The target is an FkbM family methyltransferase from Methanomicrobiales, or possibly one domain of it. Its site lies where a helix, several strands and their neighbouring loops meet, and the binder is a 74-residue miniprotein. All structures and binding effects described here are computed, and none is measured.

Target sequence: MSRSTASSSPHLRHNASFITTRDGIRFSIISTPFRQITEIPEYWMEDIREDDHILDIGANIGAFCIRAAKKSSHVSAVEPFTTDILNTNITLNGVDIKVFCGALGDGFPTYIEWDGISSRVSTYRLSDLIQRAGGCDFLKCDCEGAEWKIRPVDLEGIRRIEMELHQPPIGGPINTELLQYISEKYAFSLDRVPVHGPLGLFGILHAWQP

Starting binder: MPLKPDDYKEEMDKLEKVIKKLKDKEKREKFLKFLRKMRRMFRKGELNPKGYFKLVINYNRVKELLKEEAEAER

Predicted starting complex, target first:
Amino acid sequence: MSRSTASSSPHLRHNASFITTRDGIRFSIISTPFRQITEIPEYWMEDIREDDHILDIGANIGAFCIRAAKKSSHVSAVEPFTTDILNTNITLNGVDIKVFCGALGDGFPTYIEWDGISSRVSTYRLSDLIQRAGGCDFLKCDCEGAEWKIRPVDLEGIRRIEMELHQPPIGGPINTELLQYISEKYAFSLDRVPVHGPLGLFGILHAWQP
Amino acid sequence: MPLKPDDYKEEMDKLEKVIKKLKDKEKREKFLKFLRKMRRMFRKGELNPKGYFKLVINYNRVKELLKEEAEAER
Repeated sequence: MSRSTASSSPHLRHNASFITTRDGIRFSIISTPFRQITEIPEYWMEDIREDDHILDIGANIGAFCIRAAKKSSHVSAVEPFTTDILNTNITLNGVDIKVFCGALGDGFPTYIEWDGISSRVSTYRLSDLIQRAGGCDFLKCDCEGAEWKIRPVDLEGIRRIEMELHQPPIGGPINTELLQYISEKYAFSLDRVPVHGPLGLFGILHAWQP
Repeated sequence: MPLKPDDYKEEMDKLEKVIKKLKDKEKREKFLKFLRKMRRMFRKGELNPKGYFKLVINYNRVKELLKEEAEAER
């Protein structure tokens, strides 16, 4: 069954404009890897509280932040490249999310290659992103190695962390002060991301204050 | 997927290789003692994600010391 046929039929295009995941989340048309990035996320979300401020860094097409927004009204998302798709998906699900165009970093613009194009991207320290979001109780971070720019002081007051950690060459240099701080201040679990290529070498950190 | 036994073993083996390159005998023995403790805990099934973080931290600490030794020889 080919759903890729180019059709000018208005009815067919509308019927193929989005899909709905098993847990009821709508996403605009997505290529072959869609199921791997839109279905049940590997991030733990069950303990989101109604009053949590949630910050989704590396929001991509919204798989995490849209689900978070069904649980809390205080969701912010940070994404440098796919904000048009993200906003479309936000609208499809009828949720309210503050979207910031940019990336986590040290506050200096950097060049990031995406879809074969090198683009100049504004970066922000985590403390600045938290200020713009109005606070952060629950941090999700999937930012391709920029997580190592987080300083221990930036995590003060954050109850919950869901973070994909990257090893060199994808990410690094590894911030051992950050790892030490997390290991001292949080209970945590680490799940290795199944490798498809060199990614996911370190894993997904699930951290919570006891 | 949770960390598997091979993930711990790979990290311990990586750490051992870099420790053996250290010229400072006192530091080398300190890290070897840490690694022996981690291997004992691993064999008993007691090594957990906090232990995994310690392996990563010490691996990077040894790599920094190796850089310092290389700079001192120039």

The target's helix presents Thr176, Leu179, Gln180 and Ser183, with Ile174 in a nearby loop, while its strands present Phe188, Leu190, Asp191, Arg192 and Phe202. The binder's third helix lies across both elements, and its N-terminal loop and first helix meet Arg192. Each step alters the parent, meaning the best design so far, and is compared with it.

The first step puts isoleucine in place of Leu3, in the binder's N-terminal loop, and predicted binding is weaker. Leucine rests against the target's Leu190; isoleucine touches Arg192 as well. However, binder Met1 leaves target Pro194 and binder Val56 leaves target Ile174, so branching nearer the backbone may disturb the fit elsewhere.

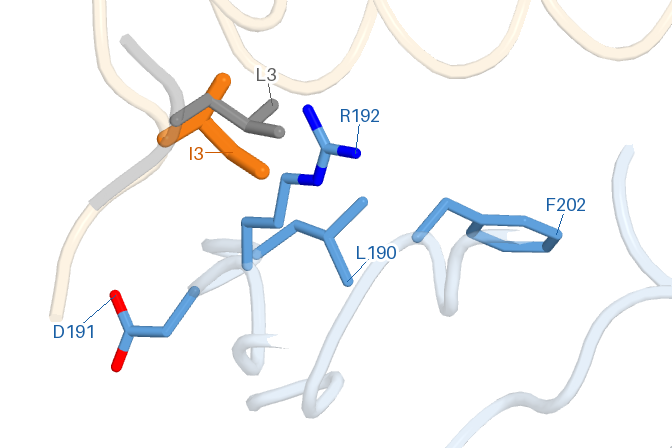
Isoleucine in place of Leu3, with the old side chain gray, the new one orange, and target residues including Leu190 and Arg192 blue. Each close-up shows one of several predicted models, with close polar atoms joined by dashes; the discussion ignores those that don't recur across predictions.

Histidine in place of Glu11, together with phenylalanine in place of Pro49, is far inferior by the score. Glu11, in the first helix, has no lasting target contact, whereas Pro49, in the third, sits against the target's Phe188. The variant cannot be placed reliably on the target. A bulky ring may not fit where proline does, but the two substitutions cannot be separated.

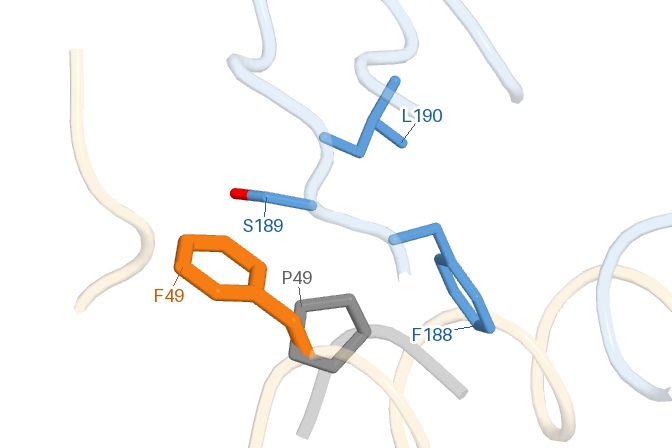
Phenylalanine in place of Pro49, with target Phe188, Ser189 and Leu190.

With threonine in place of Ile57, in the third helix, predicted binding is much weaker. Isoleucine lies against Thr176, Leu179 and Gln180 on the target's helix, and without it no dependable binding mode emerges. Threonine keeps the branching but is smaller and polar, which probably leaves this surface poorly covered.

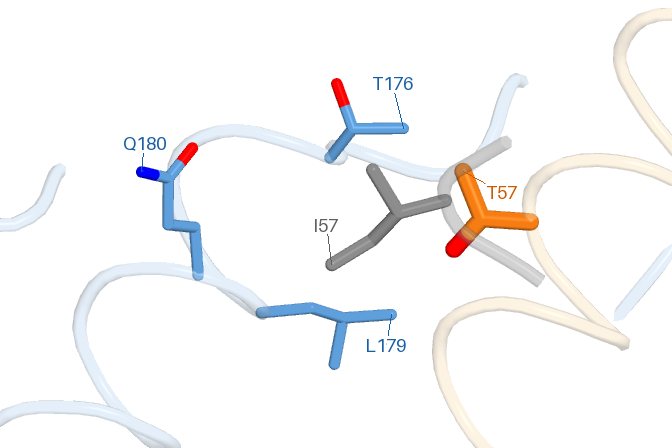
Threonine in place of Ile57, with target Thr176, Leu179 and Gln180.

The next step combines phenylalanine in place of Leu3 with asparagine in place of Asp7, in the first helix, and is inferior by the score. The ring reaches both Leu190 and Arg192 of the target, but neutral asparagine gives up aspartate's salt bridge and only grazes Arg192. The binder shifts, gaining hydrogen bonds to the target backbone at Leu199 and Ser183 while losing the one between its Met1 and Arg192. Either substitution could be responsible, and the starting design remains the parent.

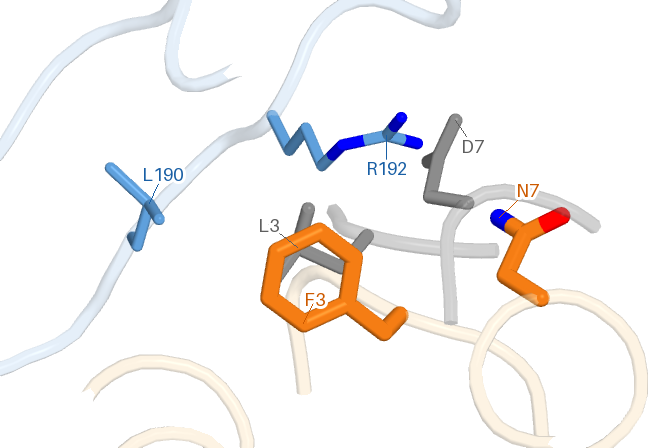
Phenylalanine in place of Leu3 and asparagine in place of Asp7, with target Leu190 and Arg192.

Methionine in place of Phe53 and glutamine in place of Lys54, both in the third helix, give much stronger predicted binding. Phenylalanine touches the target's Leu179, Phe188 and Leu190; methionine keeps the first two. Lysine has no regular partner, whereas glutamine hydrogen-bonds to target Gln180. Binder Lys50 also gains a hydrogen bond to the backbone of target Ser183. Flexible methionine may let the helix settle so that these bonds form, although this step cannot divide the credit. Both substitutions pass into the new parent.

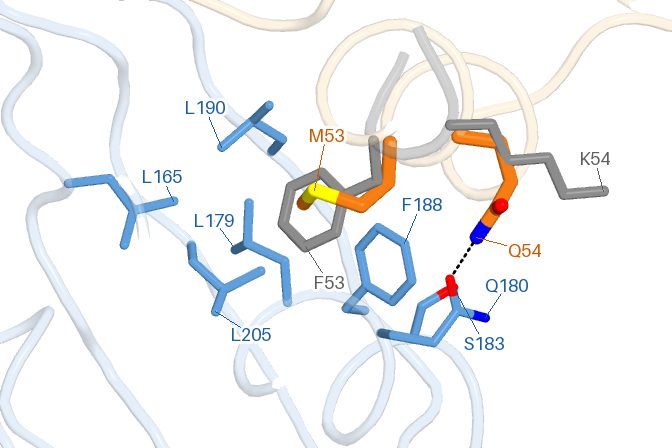
Methionine in place of Phe53 and glutamine in place of Lys54, with target residues including Leu179, Gln180 and Phe188.

Restoring lysine in place of Gln54 makes predicted binding weaker. The hydrogen bond to target Gln180 disappears, and lysine finds nothing to replace it. Because Met53 stays, this isolates a contribution from glutamine, whose amide can both donate and accept hydrogen bonds.

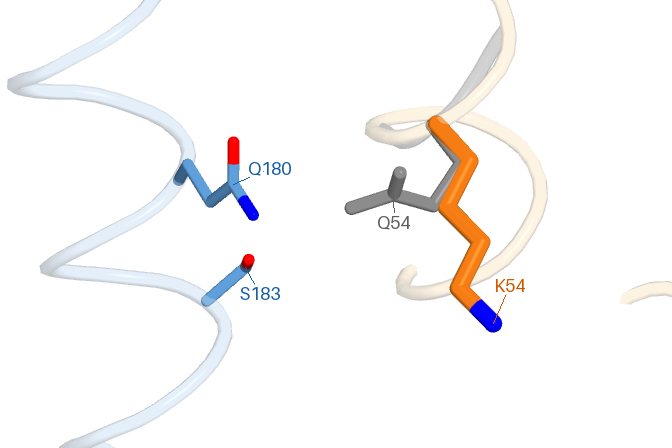
Lysine in place of Gln54, with target Gln180 and Ser183.

Glycine in place of Met1, with isoleucine in place of Val56 in the third helix, leaves the score essentially unchanged. The first residue bonds to target Arg192 backbone to backbone, which glycine can also do, and isoleucine meets target Phe202 as valine does. Binder Leu3 loses touch with Leu190 and Lys50 loses its bond to Ser183, at no evident net cost. Neither substitution is kept.

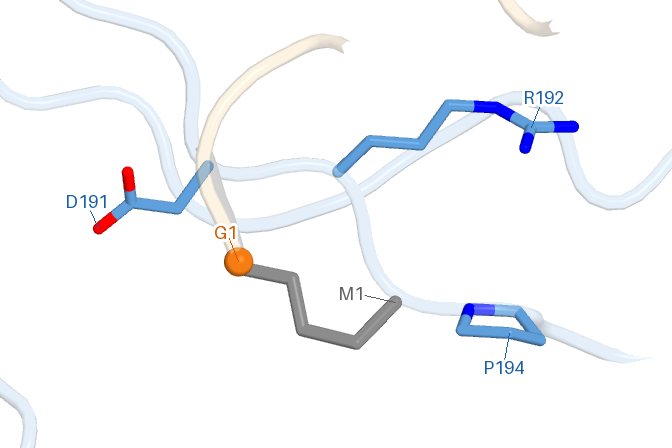
Glycine in place of Met1, with target Asp191, Arg192 and Pro194.

Leucine in place of Ile57 is far inferior by the score. It touches the same three target residues, but the binder's Lys50 and Gln54 lose their hydrogen bonds and its Val56 parts from Phe202. Further along the helix, Asn60 and Arg61 gain contacts with the target's Thr176 and Gln180. Taken with the threonine result, this suggests that seating the helix requires isoleucine's shape as well as its hydrophobicity.

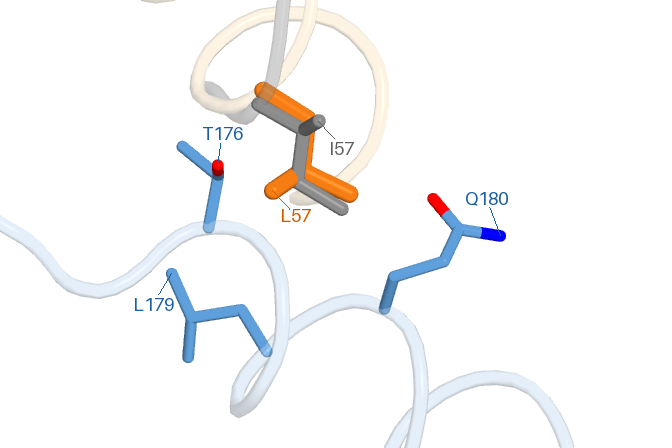
Leucine in place of Ile57, with target Thr176, Leu179 and Gln180.

Predicted binding is much weaker with leucine in place of Met53 and glutamate in place of Gln54. Leucine retains the contacts with target Leu179 and Phe188, but glutamate does not hold Gln180. The links from binder Lys50 to Ser183 and from Val56 to Phe202 also vanish. The branched side chain, the new charge or both may unsettle the helix.

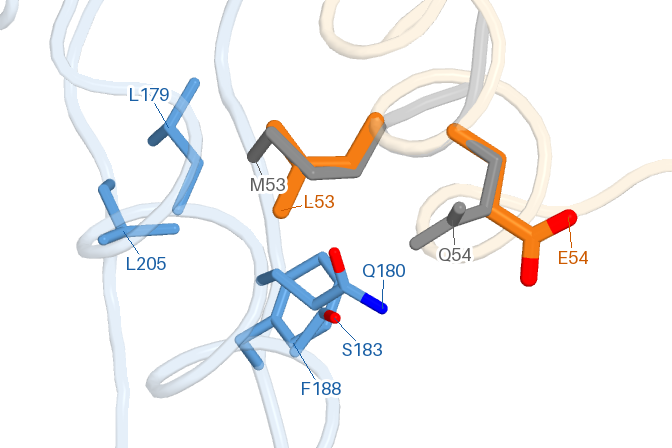
Leucine in place of Met53 and glutamate in place of Gln54, with target residues including Leu179, Gln180 and Phe188.

Tyrosine in place of Asn60, in the third helix, is superior by the score. Asparagine touches only the target's Ile174, while tyrosine spans Ile174 and Phe202. Its broad ring plausibly covers hydrophobic surface that the short amide leaves exposed. This variant becomes the parent.

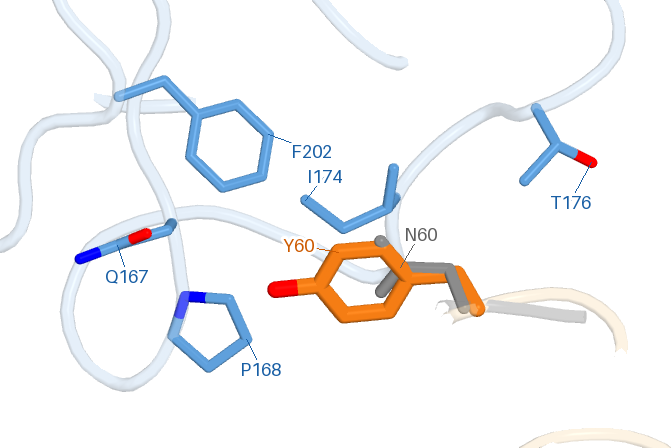
Tyrosine in place of Asn60, with target residues including Ile174 and Phe202.

Valine in place of Leu66, later in the same helix, makes no appreciable difference to predicted binding. Neither side chain engages the target, and although binder Pro49 slips off Phe188, the loss does not register. The parent stands.

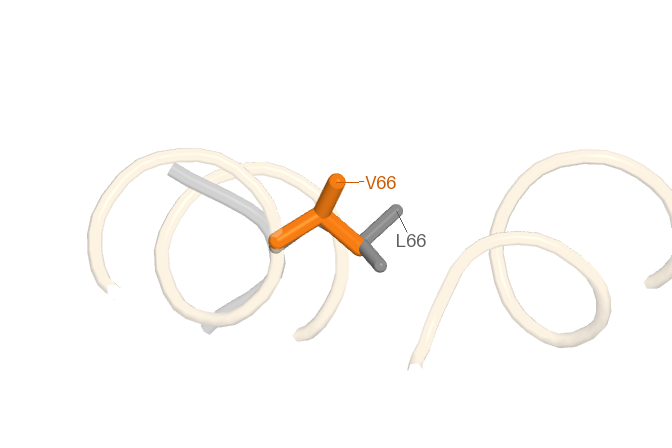
Valine in place of Leu66, with no target residue near enough to be drawn.

With glutamate in place of Met53, the design is far inferior by the score. Methionine nestles against the target's Leu179 and Phe188, whereas the variant has no trustworthy placement. Burying a carboxylate against these nonpolar groups would strip it of water without supplying a partner, a likely reason for the loss.

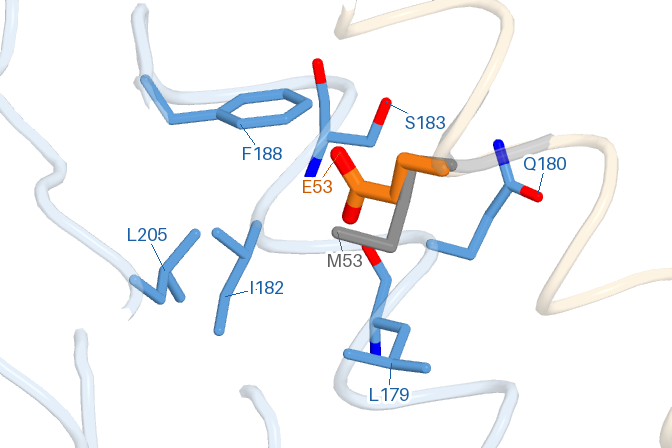
Glutamate in place of Met53, laid onto the parent's pose, with target residues including Leu179 and Phe188.

Glutamate in place of Leu3 gives weaker predicted binding. In this parent, leucine leans on target Arg192; glutamate instead lies near the like charge of Asp191, and binder Met1 loses its backbone bond to Arg192. Repulsion probably displaces the loop, and a new salt bridge from binder Glu11 to Arg192 does not compensate.

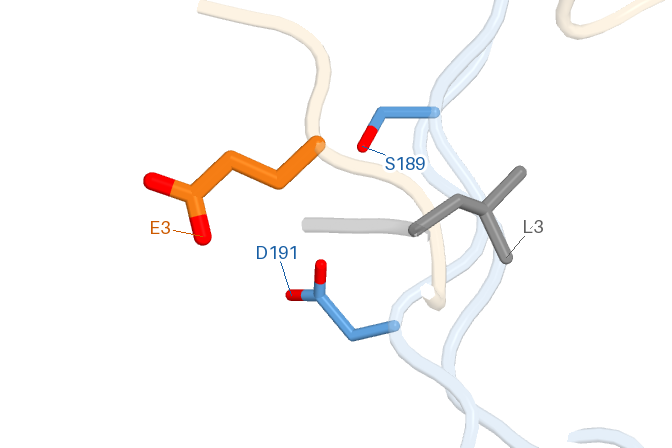
Glutamate in place of Leu3, with the parent laid onto the new pose beside target Ser189 and Asp191.

For alanine in place of Glu73, near the binder's C-terminus, the score is about level. Neither residue makes sustained contact with the target, and the substitution is not retained.

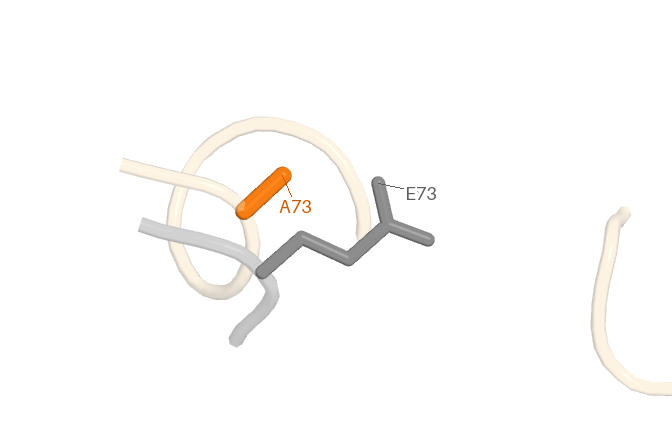
Alanine in place of Glu73, with no target residue within drawing range.

Leucine in place of both Lys50 and Gln54 makes predicted binding much weaker. In the parent, lysine lies against target Phe188 and bonds to the Ser183 backbone, while glutamine bonds to Gln180. Leucine's side chain can form neither bond, and no convincing complex is found. Losing these polar anchors is a plausible cause, though their separate shares are unknown.

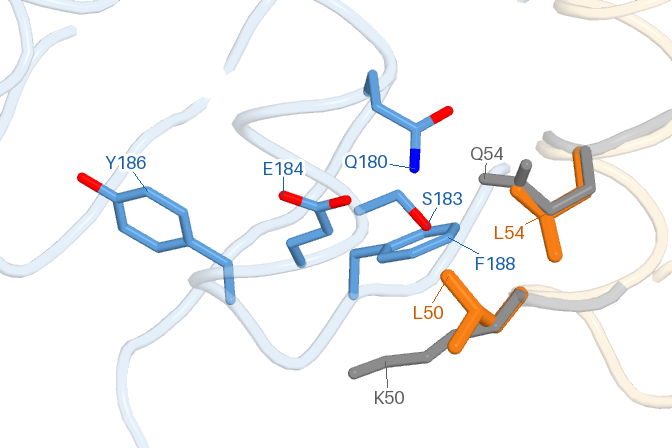
Leucine in place of Lys50 and Gln54, laid onto the parent's pose, with target residues including Gln180, Ser183 and Phe188.

The best design overall carries methionine in place of Phe53, glutamine in place of Lys54 and tyrosine in place of Asn60. It is far superior to the start by the score, and its interface is predicted with confidence.

Final binder: MPLKPDDYKEEMDKLEKVIKKLKDKEKREKFLKFLRKMRRMFRKGELNPKGYMQLVINYYRVKELLKEEAEAER

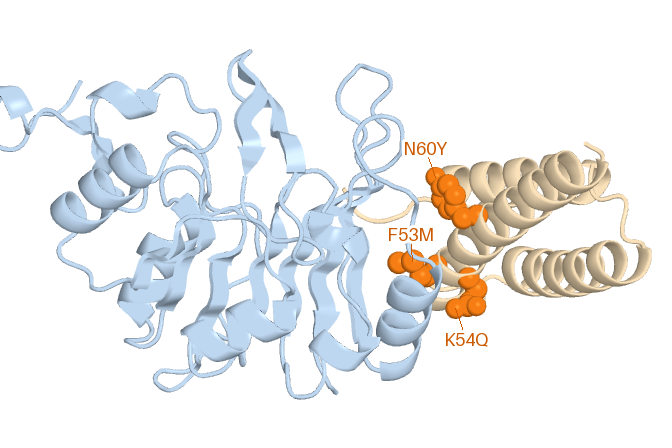
The whole final complex, with the target pale blue, the binder pale orange and the side chains that differ from the start as orange spheres.

The predictions favor a binder whose third helix offers closely fitted nonpolar side chains: isoleucine at position 57 against the target's helix, methionine at 53 against Leu179 and Phe188, and tyrosine at 60 across Ile174 and Phe202. Beside these, they favor glutamine at 54 for the target's Gln180, with Lys50 retained to reach the Ser183 backbone. At the N-terminus, leucine is preferred at position 3, next to a backbone hydrogen bond with target Arg192, while positions 66 and 73 appear tolerant. The computed results argue against negative charge at 3 or 53, against a polar or differently branched residue at 57, and against exchanging the polar pair at 50 and 54 for hydrophobic side chains.